The target was a winged helix-turn-helix transcriptional regulator from Actinomycetes, possibly a single domain of the full protein.

Target sequence: MAPTGRLRVIGLSSSMLTTRLRTLVDNGILTKRVYQERPVRHEYVLTDFGRSLRPILVAMAAWRNEQLAPSERAMVLVDTDTGREVEPVTVDPVTGLSVSDPRFAFRSGPAAGEQMRARYADPGRPA

Its site was a largely helical surface with exposed hydrophobic side chains and several arginines. The starting design was a 64-residue, three-helix minibinder.

Starting sequence: MTVEELAKIVRETLRLLVKSSRGTITKKEGEELDNKLAELMDAYDDIDALGNLYKAFRKVMKEM

Backbone model:
């Protein structure tokens, strides 16, 4: 499953594997789709939700490593095509900037209640 | 791995990350932290653990 977020089951699958895959689909982590018509074959693909946990885990590992000199790091993220160590960052895809850049700040969202709106009061933009 | 086993790993990882950020982590605790981070990565890559890992994170987040 891991690198591509796809699992193709070929031939007869165990009932345990099939049950686990169905549970993951029911939980919104995977989706099942046809990738071949003759014979009909399915693959299981990670949903947006199913891909959403890995960046959190990567960020935790990155935060640990930032506290260490490079020579002290026990586990590092690498690009498996090149062997290059990767420094993972969370970026805004529109600007390409790290979300840590001070140009970014939190504001009230559409679901903000009165308390949250007070926290992020914006005198120029009434509801 | 069960939801409870993974939740224990998630909790301990978070606890050790806080110690690491404060500079109070021992060398042995740092090795444990690195191993637990690797275990979480392994669980994400293991189809038999992936669903339980999501449940474990939800469980721990509810406790916080």
């Amino acid at each position: 499953m891991a690198p591509t977020g796809r699992l193709r089951v070929i031939g007869l699958s165990s009932s345990m594997l099939t049950t686990r895959l169905r549970t993951l689909v029911d939980n919104g982590i995977l989706t099942k789709r046809v990738y071949q018509e003759r014979p009909v074959r399915h693959e299981y693909v990670l949903t947006d939700f199913g891909r959403s946990l890995r960046p959190i885990l990567v960020a935790m590992a990155a935060w640990r490593n930032e506290q260490l000199a490079p020579s002290e790091r026990a586990m590092v993220l690498v690009d498996t095509d090149t062997g290059r160590e990767v420094e993972p960052v969370t970026v805004d895809p529109v600007t390409g900037l790290s979300v840590s850049d001070p140009r970014f700040a939190f504001r009230s969202g559409p679901a903000a209640g009165e308390q949250m709106r007070a926290r992020y009061a914006d005198p120029g933009r009434p509801a | 791995m069960t939801v409870e086993e993974l939740a224990k790993i998630v909790r301990e990882t978070l606890r050790l990350l806080v110690k690491s950020s404060r500079g109070t982590i021992t060398k042995k605790e740092g090795e444990e932290l690195d191993n637990k981070l690797a275990e979480l990565m392994d669980a994400y890559d293991d189809i038999d653990a992936l669903g339980n890992l999501y449940k474990a994170f939800r469980k721990v987040m509810k406790e916080m």

All structures and binding changes here were computed, with nothing measured in the lab. Each round mutated the baseline, meaning the best design up to that point, and was compared with it.

## Round 1: Y54I

The Y54I variant was predicted to bind less strongly than the baseline. On the binder's third helix, Y54 had rested against target I29, F49, G50 and L53 and hydrogen-bonded to the backbone there. Isoleucine reached only I29 and F49, and binder Y44 also lost its hydrogen bond to target G50. The shorter, branched side chain probably left this patch underfilled.

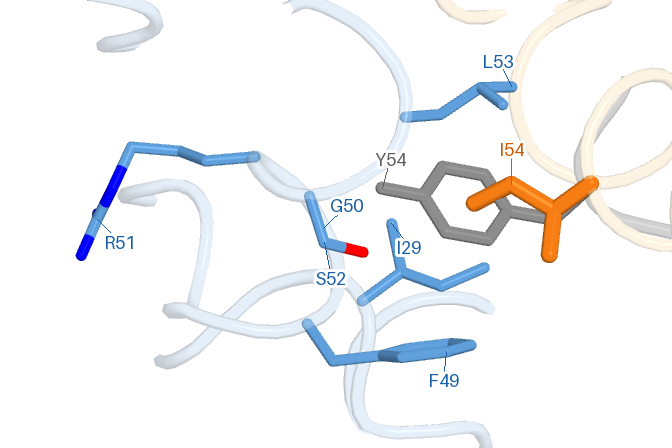
Y54I near target I29, F49, G50 and L53, with the old side chain gray, the new one orange and the target blue. Each close-up shows one of several predicted models, with close polar atoms joined by dashes; some don't hold up in repeat predictions, and the text doesn't count them.

## Round 2: L53Y

In the presence of L53Y, predicted binding was greatly diminished. The binder's L53, in helix 3, had met the target's own L53, but with tyrosine the complex could not be modelled reliably. A bulky ring with a polar tip may not have fitted this leucine-to-leucine contact.

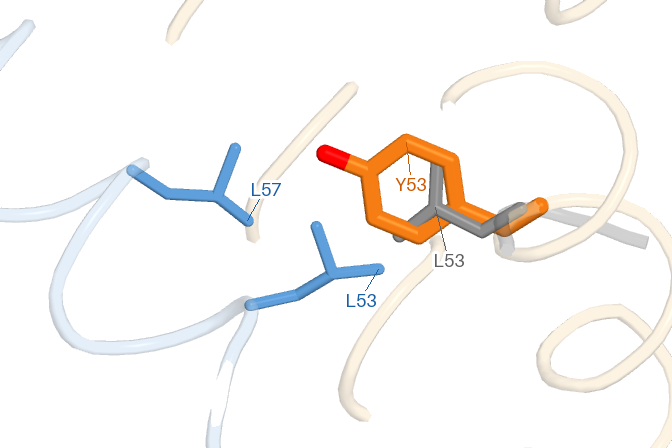
L53Y with target L53 and L57.

## Round 3: D48E+Y54I

Computed binding with D48E+Y54I worsened. In the binder loop before helix 3, the longer glutamate kept the salt bridge to target R20 and added contact with L12, while binder I47 reached target L7. I54 again missed target G50 and L53, and the loop's gains apparently did not compensate.

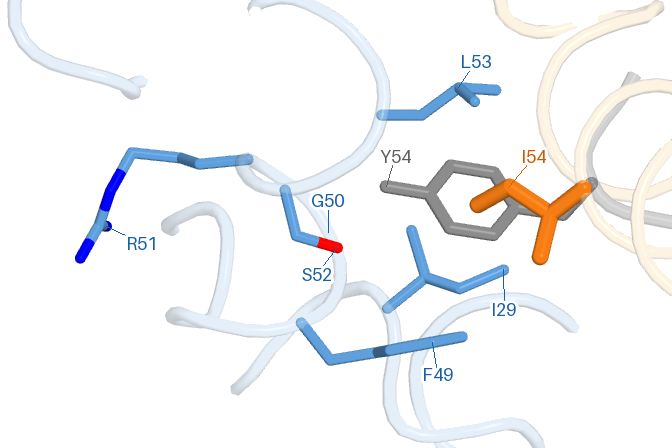
Y54I with target I29, F49, G50 and L53.

## Round 4: M41F+Y54F+R58K

With M41F+Y54F+R58K included, the binder was expected to outbind the baseline, and these mutations were carried forward. In helix 2, M41 had touched only target L57, whereas phenylalanine also covered V58, A61 and M75. F54 retained the tyrosine's packing without its hydrogen bonds, and binder L50 gained target L24. Binder R58 had merely grazed target F49, and lysine found no lasting partner. Broader hydrophobic coverage by F41 was a plausible cause, though no mutation was tested alone.

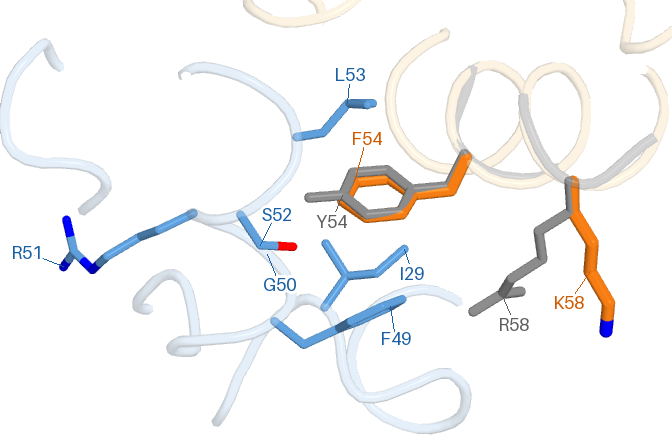
Y54F and R58K with target I29, F49, G50 and L53.

## Round 5: D34V+F57L

The D34V+F57L variant seemed, in the model, to bind far less strongly than the baseline. Valine in helix 2 still touched target A74 but could not replace the aspartate's salt bridge to R64. Binder G30 and L37 lost their hold on that arginine too, and binder T13 left target M60. In helix 3, replacing F57 with leucine kept target L53 but gave up target L57. Either mutation could have been responsible.

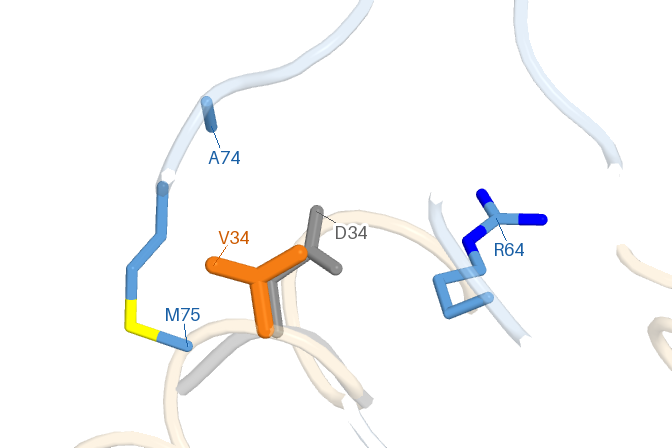
D34V with target R64, A74 and M75.

## Round 6: G30M+F54Y

In the presence of G30M+F54Y, modelled binding fell sharply. The backbone of binder G30, in helix 2, had hydrogen-bonded to target R64, and methionine substituted a nonpolar contact. Y54 restored hydrogen bonds to the target backbone around F49, while binder L50 lost target L24. Since the starting design had accommodated tyrosine, crowding of R64 was the likelier, though unproven, explanation.

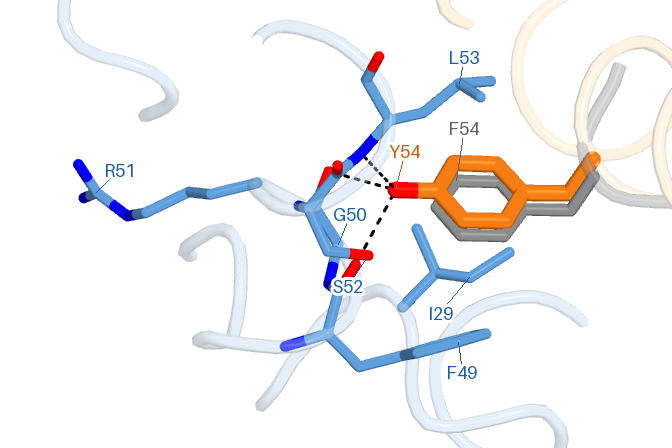
F54Y with target I29, F49, G50, S52 and L53.

## Round 7: A38D+D48S

Predicted binding with A38D+D48S improved, and this became the baseline. Binder position 38, in helix 2, only brushed target M75 before and after, and serine in the loop gave up the salt bridge to target R20. The gains lay elsewhere: binder D42 formed a salt bridge and a backbone hydrogen bond with target R8, and binder D45 paired backbone to backbone with it. The mutations may have let that target loop settle against the end of helix 2, but their own contacts did not show how.

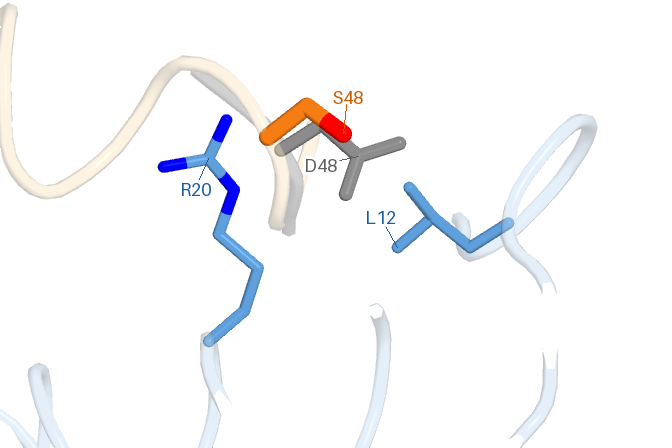
D48S with target L12 and R20.

## Round 8: S48R+F54D+F57L

With S48R+F54D+F57L, the binder was expected to fall far short of the baseline. No trustworthy bound arrangement emerged, so the reasons could only be inferred. Arginine brought a positive charge near target R20, aspartate put a charge where F54 had covered target I29 and F49, and leucine removed the ring that had spanned target L53 and L57.

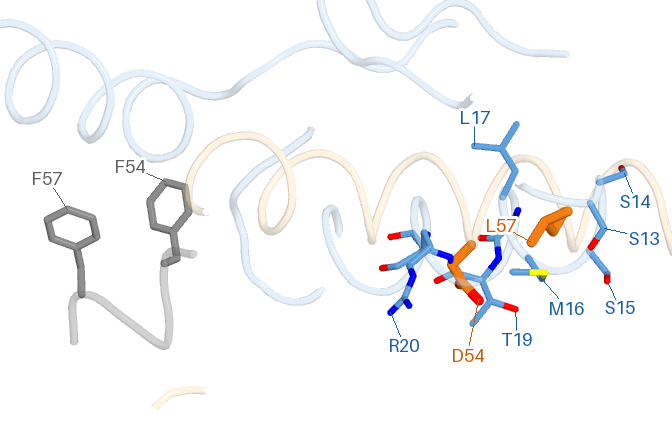
F54D and F57L in the variant laid onto the earlier design's pose, with target residues including M16, L17 and R20.

## Round 9: L17M+L37G+Y44W

The L17M+L37G+Y44W variant was predicted to bind much less strongly than the baseline. In helix 1, methionine kept target M60 and W63 but lost R64. In helix 2, glycine abandoned L37's packing on target M60, A61 and R64, and may also have loosened the helix. Tryptophan added target L46 but lacked Y44's hydrogen bond to G50. The gap left at binder position 37 was the most conspicuous of these losses.

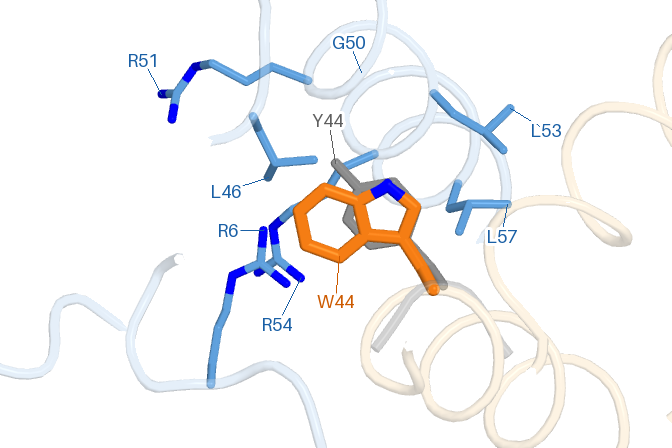
Y44W with target L46, G50, L53, R54 and L57.

## Round 10: F41L+F57D

In the presence of F41L+F57D, computed binding was severely diminished, and the binder's placement became uncertain. Both phenylalanines had rested on target L57, from helices 2 and 3. Shrinking one and making the other charged probably left that hydrophobic surface poorly covered.

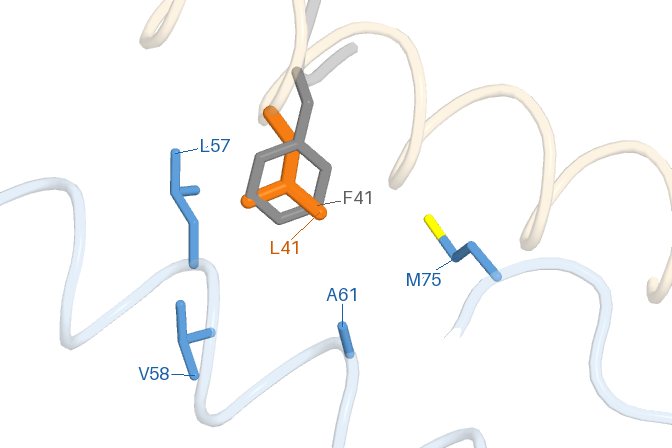
F41L with target L57, V58, A61 and M75.

## Round 11: S20T

Modelled binding with S20T worsened. Binder S20, in helix 1, had hydrogen-bonded to target R64 and Q67, and threonine kept only the bond to R64. Its extra methyl group may have restricted where the hydroxyl could point.

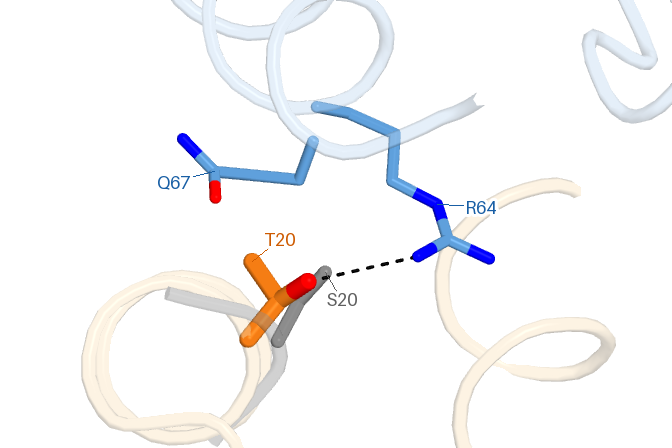
S20T with target R64 and Q67.

## Round 12: L17F+L37V+F57I

Carrying L17F+L37V+F57I, the binder was expected to underperform the baseline by a wide margin. F17 kept the leucine's partners, target M60, W63 and R64. However, V37 retained only target A61, and I57 only target L53. Both replacements were hydrophobic, which suggested that reach and shape mattered too.

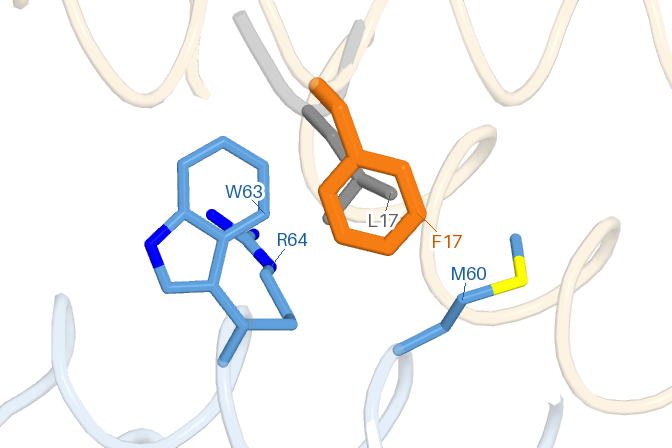
L17F with target M60, W63 and R64.

## Round 13: Y44W+I47A+F57M

Computationally, the Y44W+I47A+F57M variant seemed to bind far more weakly than the baseline. Binder I47, in the loop, had nestled among target L7, V9, L17, L21 and L24, with its backbone bonded to R8. Alanine held only L7. W44 again traded the hydrogen bond to target G50 for contact with L46, and M57 missed target L57. Emptying the pocket around I47 probably contributed.

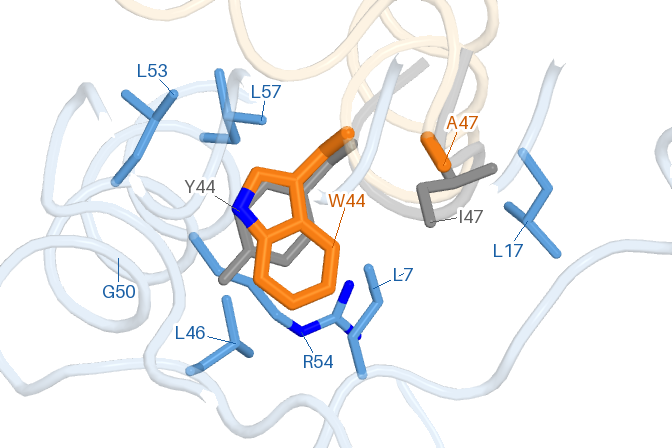
Y44W and I47A with target L7, L17, L46, G50 and R54.

## Round 14: G51L

In the presence of G51L, predicted binding was enhanced, and the mutation joined the baseline. Glycine in helix 3 had scarcely reached target L24 and I29, while leucine lay against target N27. Binder I47 also exchanged contact with target L17 for R20. Leucine likely filled unused space, and may have steadied the helix as well.

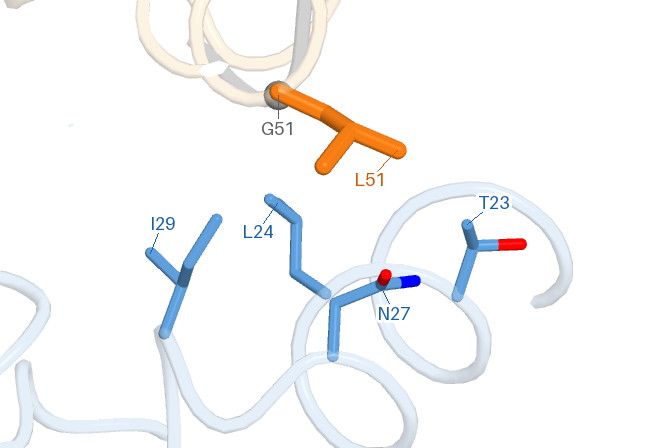
G51L with target T23, L24, N27 and I29.

## Round 15: I47F+L50F

Computed binding with I47F+L50F worsened greatly. F47 kept all the isoleucine's partners and added target L12 and L17. F50, in helix 3, kept target L7 and I29 but swapped L24 for L46. The contacts did not explain the drop, although two large rings so close together may have strained the fit.

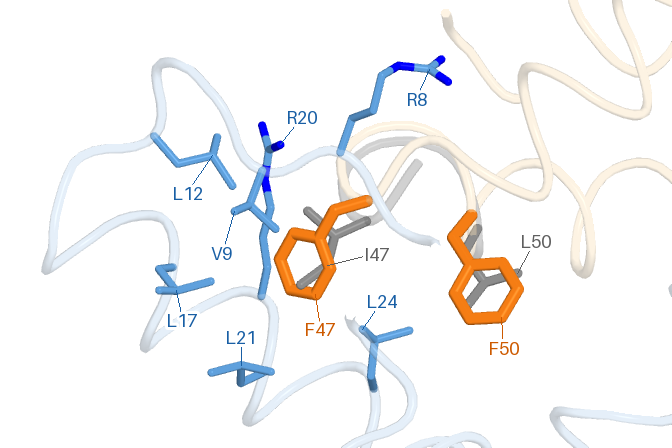
I47F and L50F with target V9, L12, L17, R20, L21 and L24.

## Round 16: L40S+F41L

With L40S+F41L included, the binder was expected to trail the baseline badly. In helix 2, the small, polar serine all but lost L40's contact with target L57. Leucine at 41 kept target L57 and M75 but not V58 or A61. Binder L37 gained target M75, while binder T13 lost M60. Thinner hydrophobic packing was the likely cause.

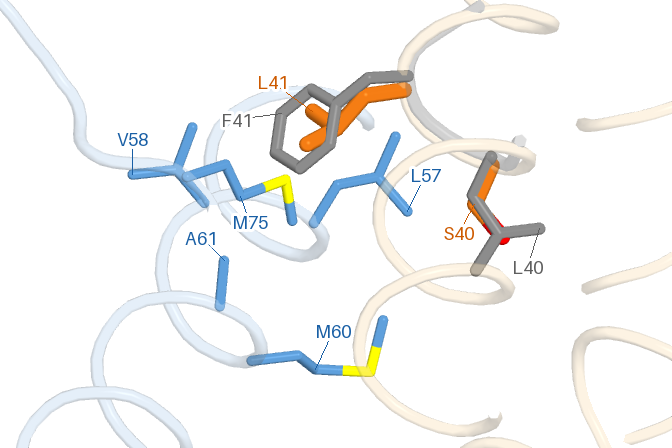
L40S and F41L with target L57, V58, A61 and M75.

## Round 17: L17T+D45N+L51E

The L17T+D45N+L51E variant was predicted to bind far less strongly than the baseline. T17 kept target W63 but lost M60 and R64. N45 preserved the backbone pairing with target R8, and E51 hydrogen-bonded to target T23 and N27 and touched I29. These polar gains apparently failed to offset the lost packing, though the mutations' effects were not separated.

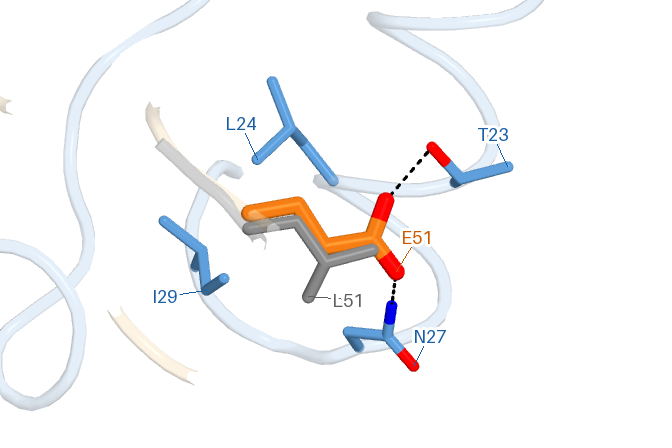
L51E with target T23, L24, N27 and I29.

## The best design

The round 14 design, carrying A38D+M41F+D48S+G51L+Y54F+R58K, was the best overall. Its interface was modelled with confidence, and its predicted binding was far stronger than the starting design's.

Final sequence: MTVEELAKIVRETLRLLVKSSRGTITKKEGEELDNKLDELFDAYDDISALLNLFKAFKKVMKEM

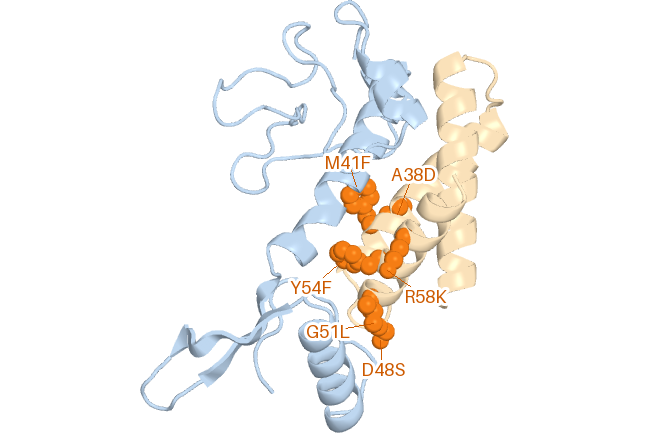
The whole final complex, with the target pale blue, the binder pale orange and side chains that differ from the start as orange spheres.

## What the predictions favored

The predictions favored close hydrophobic coverage of the target helix running from F49 to R64. On the binder, that meant leucines at 17, 37, 40 and 53, phenylalanines at 41, 54 and 57, and tyrosine at 44. Nearby, binder I47 and L50 covered the patch around target L7 and L24, and leucine at 51 did better than glycine beside target N27.

The favored polar contacts centered on two target arginines. R64 was held by binder S20, D34 and the G30 backbone, and R8 by binder D42 and the D45 and I47 backbones. The salt bridge to target R20 appeared dispensable.

Variants that shortened the main hydrophobic side chains, put charges at binder 54 or 57, or altered the polar partners of target R64 were disfavored. So were those with aromatic rings at binder 53, or at 47 and 50 together. Only Y54I, L53Y, S20T and G51L were tested singly, so the other preferences remained inferences from combined mutations.